Scientist: The target is the protein component of ribonuclease P from Pseudomonadota, part of the enzyme that trims precursor tRNA.

Its sequence is: MSRNPLGLPRDLRLRQPAAFRDTTRAGLKLRDALFTVYAAPNGLPHGRLGTAVSRRVSSKAVERNRIKRHIRESFRLHQSMLAGLDVVVIAHTAAAAAPSQARADALQRHWRTASSKCARC

The starting 83-residue minibinder is: EEDIKDLLDYFQSMLEDGEENPEEALEIFADMISEYIKKLKKSNKSSKSIKLVREFLSMFKENPPPYGPYYKKFVIELSAILQ

What is the site like?

Colleague: Arginines and lysines surround a nonpolar patch that includes target P17, F20, Y38, V88 and I90. The binder meets it mainly with its first two helices. Every structure and binding outcome here comes from computation, not experiment.

Scientist: If the binder carries D9→A and M14→E in helix 1, does binding get stronger?

Colleague: No, it is predicted to weaken. D9 loses its hydrogen bond to target S54 and salt bridge to R56, while a charge replaces the methionine against target P17. No reliable pose emerges, and either mutation could be responsible.

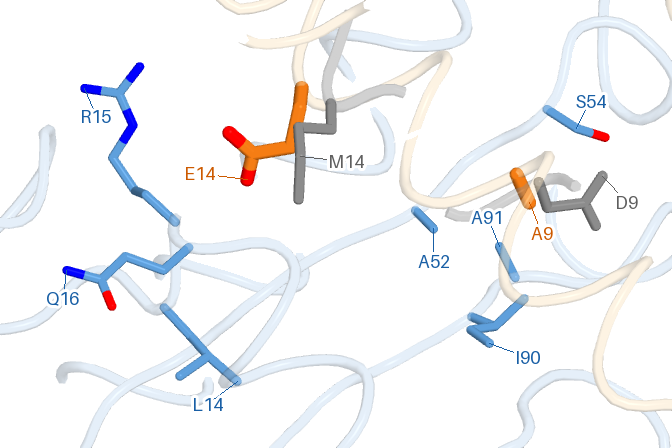
D9→A and M14→E near target R15, Q16 and S54, with old side chains gray, new ones orange and target residues blue. Here and below, any dashes link polar atoms that lie close in one sampled model; some don't hold up in repeat predictions, and the text doesn't count them.

Scientist: Do K5→L and Y10→F, also in helix 1, make a weaker binder?

Colleague: Not weaker, just about equivalent in the prediction. L5 rests against target R56, which K5 only grazes. F10 keeps most of the tyrosine's packing but cannot hydrogen-bond to the target's L14 backbone. The starting design remains the current lead.

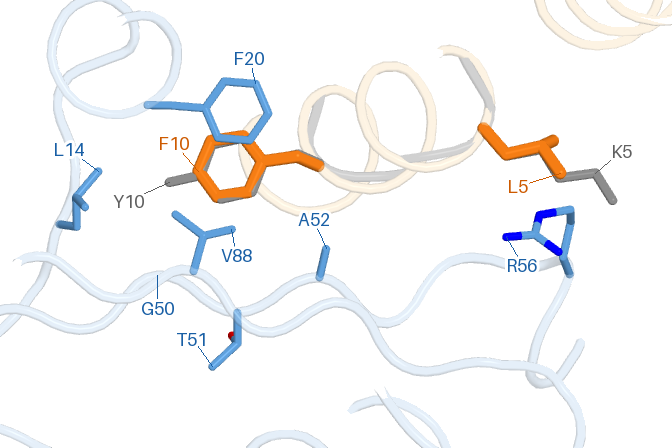
K5→L and Y10→F with target L14, F20 and R56.

Scientist: Consider E2→L, E24→M and E35→K. Do they raise, lower or preserve binding?

Colleague: They raise predicted binding, making this the current lead. In the opening loop, position 2 trades a salt bridge with target R31 for packing against T24 and Y38. In helix 2, K35 gives up a bridge to target R25, and position 24 has no lasting contact either way. The leucine's packing may help, but it isn't isolated here.

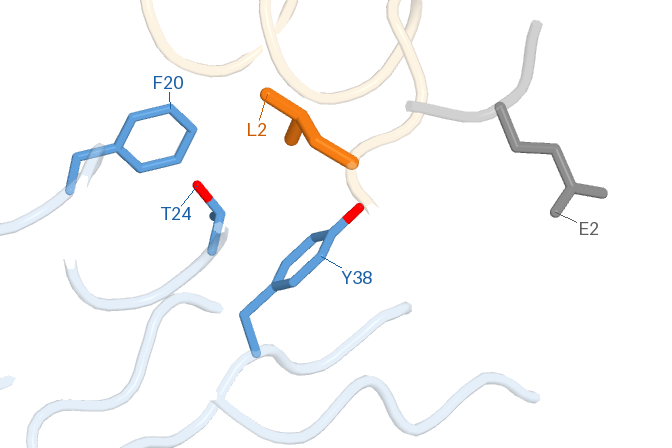
E2→L near target F20, T24 and Y38, with the old binder overlaid on the new pose.

Scientist: Suppose someone swaps in L2→G, D6→E and E19→R. Is that an upgrade?

Colleague: No, a large predicted downgrade, without a dependable pose. Glycine removes the leucine's packing, and glutamate lengthens a helix 1 residue that hydrogen-bonds to target Y38 and touches I90. Loop residue 19 turns positive near target R15. Any of these might hurt.

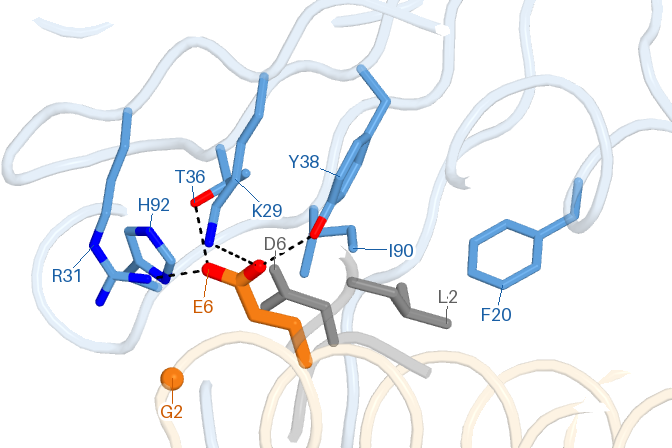
L2→G and D6→E with target F20, Y38 and I90.

Scientist: After Q12→E and M24→E, how well does it bind?

Colleague: Better, the prediction says, so both carry forward. E12 in helix 1 keeps the hydrogen bond to the target's R55 backbone and adds packing against S54. Binder E16 shifts a salt bridge from target R55 to K68, while the restored E24 makes no stable contact. Extra negative charge plausibly suits this basic site.

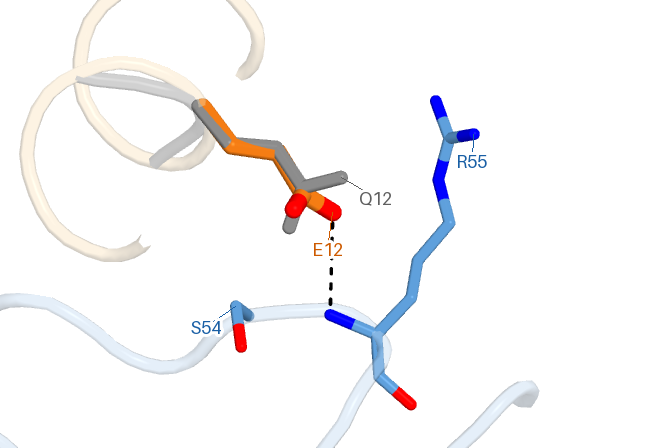
Q12→E beside target S54 and R55.

Scientist: Tell me whether I28→V with P64→Y raises, lowers or preserves binding.

Colleague: It raises modelled binding and becomes the current lead. In helix 2, the smaller valine keeps target P17 but loses A18, and binder E24 now reaches P17. Loop residue 64 has no steady partner before or after. These contacts don't clearly explain the gain.

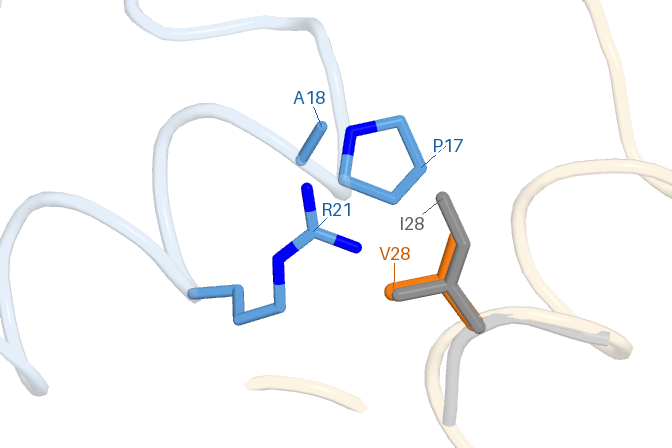
I28→V with target P17, A18 and R21.

Scientist: With L2→R, does binding get stronger?

Colleague: No, it is expected to weaken. Arginine loses the packing against target T24 and Y38, and binder Y10 and F29 shed contacts too. This lone mutation suggests that a nonpolar side chain fits here better than a positive one.

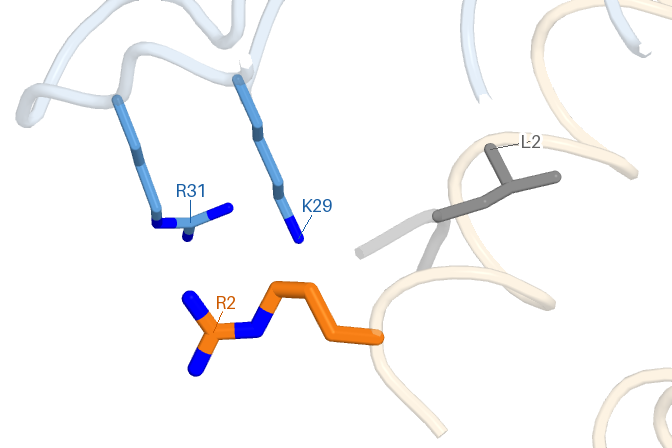
L2→R near target K29 and R31, with the old binder overlaid on the new pose.

Scientist: I wonder whether L2→E, Y10→F and L52→D make a weaker binder.

Colleague: Yes, far weaker by prediction. E2 loses the leucine's packing, and F10 loses the bond to target L14 along with contacts to T51 and I90. L52 in helix 3 only brushes target R56, but aspartate might destabilize that helix.

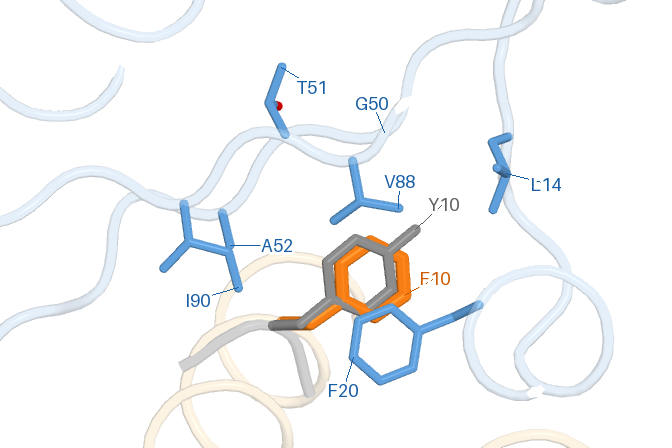
Y10→F with target L14, F20, T51 and I90.

Scientist: Consider D6→G and M59→E. What happens to binding?

Colleague: Computed binding falls sharply. G6 gives up target Y38 and I90, E59 in helix 3 loses the methionine's packing against target R55, and binder E12 loses its backbone bond there. Glycine may also loosen helix 1.

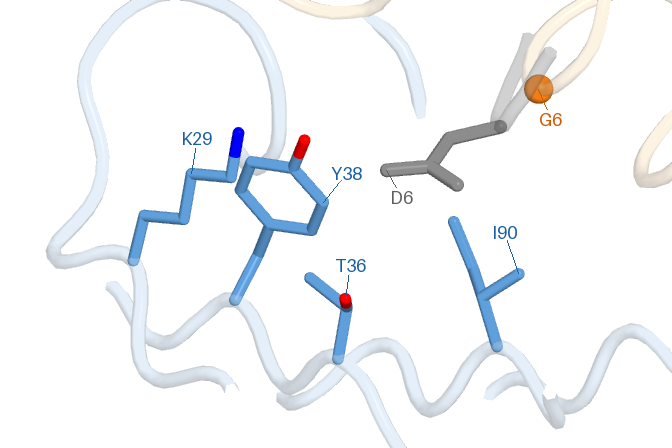
D6→G near target Y38 and I90.

Scientist: Would swapping in S13→Y and M59→A be an upgrade?

Colleague: No, a predicted downgrade. S13 in helix 1 hydrogen-bonds to target K68 and the T51 backbone. Tyrosine bonds to the L14 backbone instead, and binder L2 loses its packing, so the bulky ring may shift the helix. A59 also loses target R55.

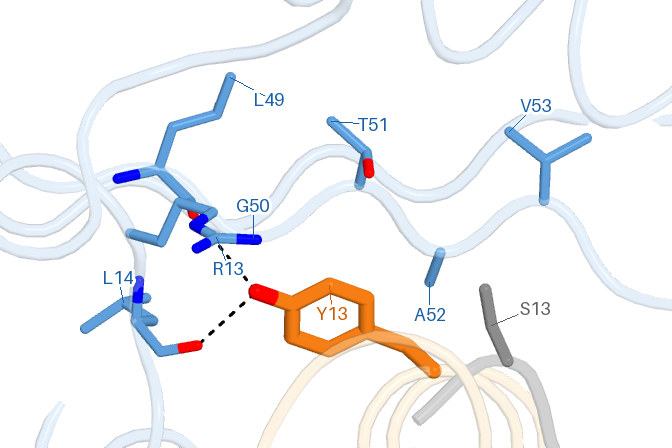
S13→Y with target L14, G50, T51 and A52.

Scientist: After Y10→F and F29→Q, how well does it bind?

Colleague: Much less well, according to the prediction. F10 retains only target F20 and A52. Polar Q29 in helix 2 merely skims target P17 and F20, and binder M32 loses F20 too. The nonpolar center of the interface seems to loosen.

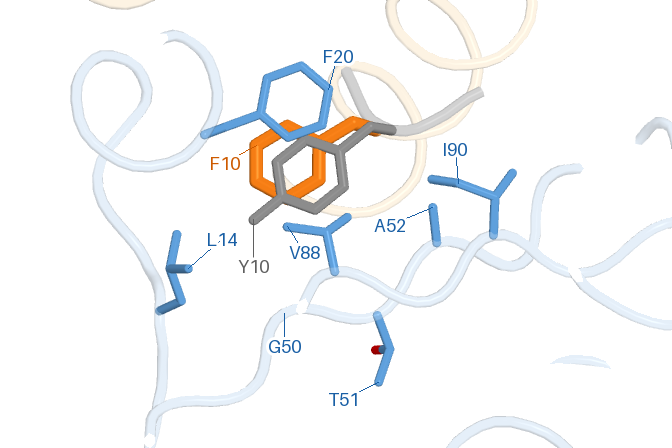
Y10→F among target F20, A52 and V88.

Scientist: Does E19→P raise, lower or preserve binding?

Colleague: It raises predicted binding and joins the current lead. The glutamate hardly reaches target R15 and P17, and proline makes no lasting contact, so contacts don't explain this. Proline may stiffen the loop between helices 1 and 2.

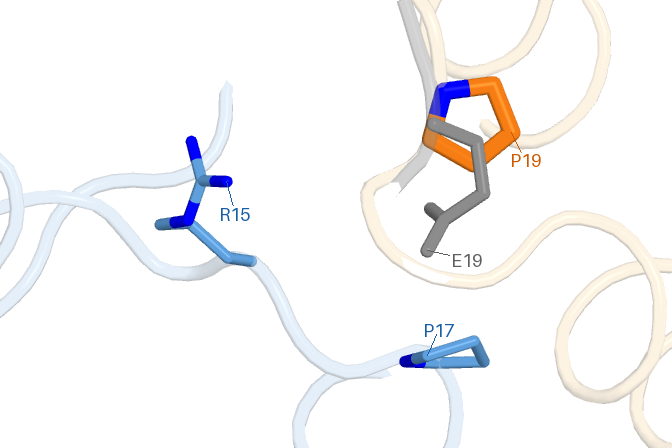
E19→P near target R15 and P17.

Scientist: If this lead carries L2→E, Y10→F and L52→D, does binding strengthen?

Colleague: No, the trio again weakens modelled binding greatly. E2 loses target F20, T24 and Y38, F10 loses L14 and I90, and D52 has no steady partner. Since Y10→F is tolerated alongside K5→L, the missing hydroxyl alone may not explain the drop.

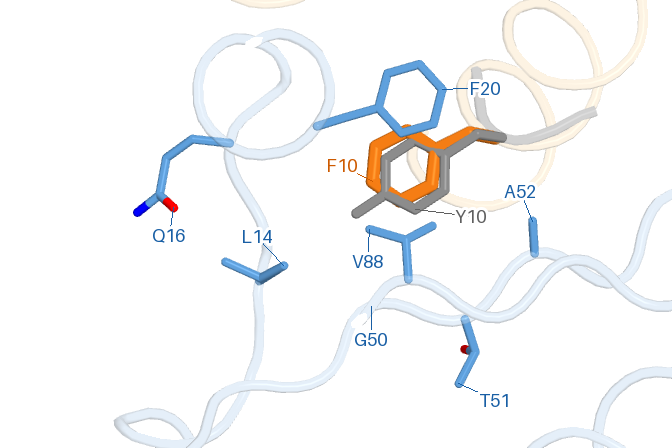
Y10→F with target L14, Q16 and F20.

Scientist: Do D9→Y and Y64→L make it a weaker binder?

Colleague: Yes, weaker in the prediction. Y9 lies against target S54, R56 and I90 but forfeits the aspartate's hydrogen bond and salt bridge. Position 64 only grazes target R55 either way. Added packing apparently doesn't replace those polar bonds, though neither mutation is isolated.

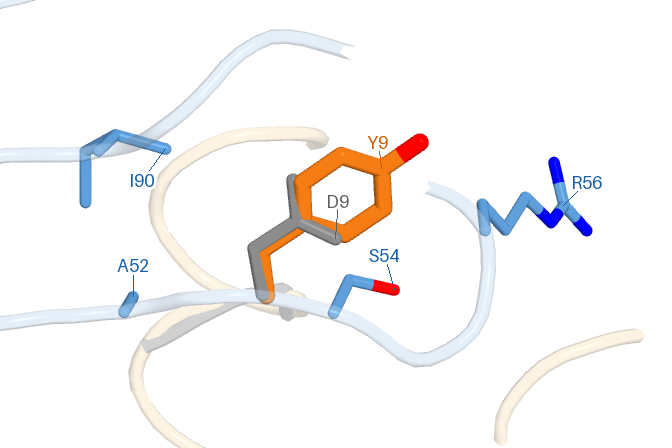
D9→Y beside target S54, R56 and I90.

Scientist: Consider D6→H, D17→E and L52→D. Which way does binding go?

Colleague: Down, as computed. H6 keeps the bond to target Y38 and adds packing against F20 and T36. E17 in helix 1 bridges to target R72 as well as K68. However, binder L2 loses target T24 and Y38, and D52, still without a contact, might strain the fold. More contacts need not mean a better design.

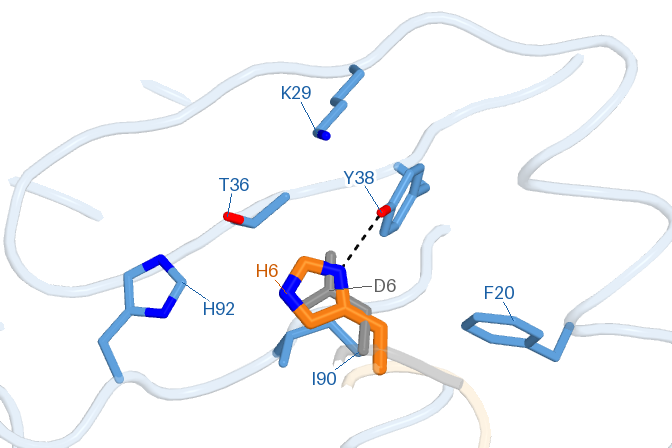
D6→H with target F20, T36, Y38 and I90.

Scientist: Suppose someone swaps in D6→Q, E12→Q and M32→Y. An upgrade?

Colleague: No, a steep predicted downgrade. Q6 loses the bond to target Y38, and Q12 loses both the salt bridge and backbone bond to R55. In helix 2, Y32 fails to reproduce the methionine's packing against target F20 and R21. The losses can't be separated.

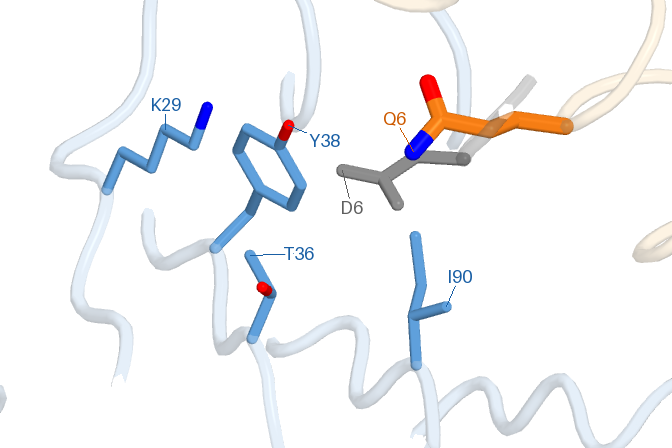
D6→Q near target Y38 and I90.

Scientist: After D6→I, S13→L and M59→F, how well does it bind?

Colleague: It is expected to bind far less well, and no trustworthy pose emerges. Nonpolar side chains at 6 and 13 cannot make the hydrogen bonds to target Y38, T51, V53 and K68. That seems a likelier cause than replacing M59, which scarcely meets target R55.

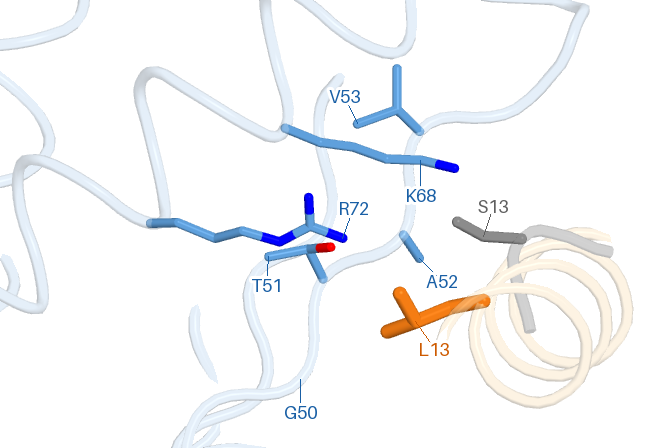
S13→L with target T51, V53 and K68.

Scientist: Which design is best overall?

Colleague: The one carrying E2→L, Q12→E, E19→P, I28→V, E35→K and P64→Y. It is predicted to bind far better than the start, with a confidently modelled interface.

Its sequence is: ELDIKDLLDYFESMLEDGPENPEEALEVFADMISKYIKKLKKSNKSSKSIKLVREFLSMFKENYPPYGPYYKKFVIELSAILQ

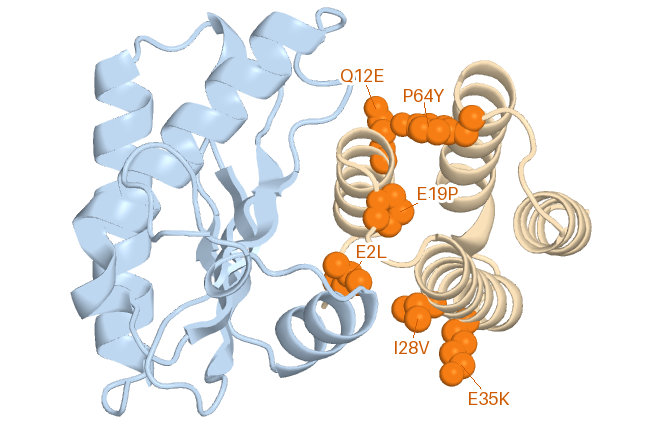
The final complex, with the target pale blue, the binder pale orange and side chains that differ from the start as orange spheres.

Scientist: So what does this target want from a binder?

Colleague: The predictions favor a nonpolar center edged with acids. Binder L2 covers target F20, T24 and Y38, an aromatic ring at 10 sits among F20, A52, V88 and I90, and binder M14, V28, F29 and M32 cover target P17 and F20 between them. Short polar side chains at binder D6, D9 and S13 supply hydrogen bonds, while D9, E12, E16, D17 and E20 pair with the target's positive charges. Proline suits loop position 19.

They disfavor a charge at binder position 2 and, judging from combined mutations, replacing D6 or D9, enlarging S13, or making M14, F29 or L52 polar.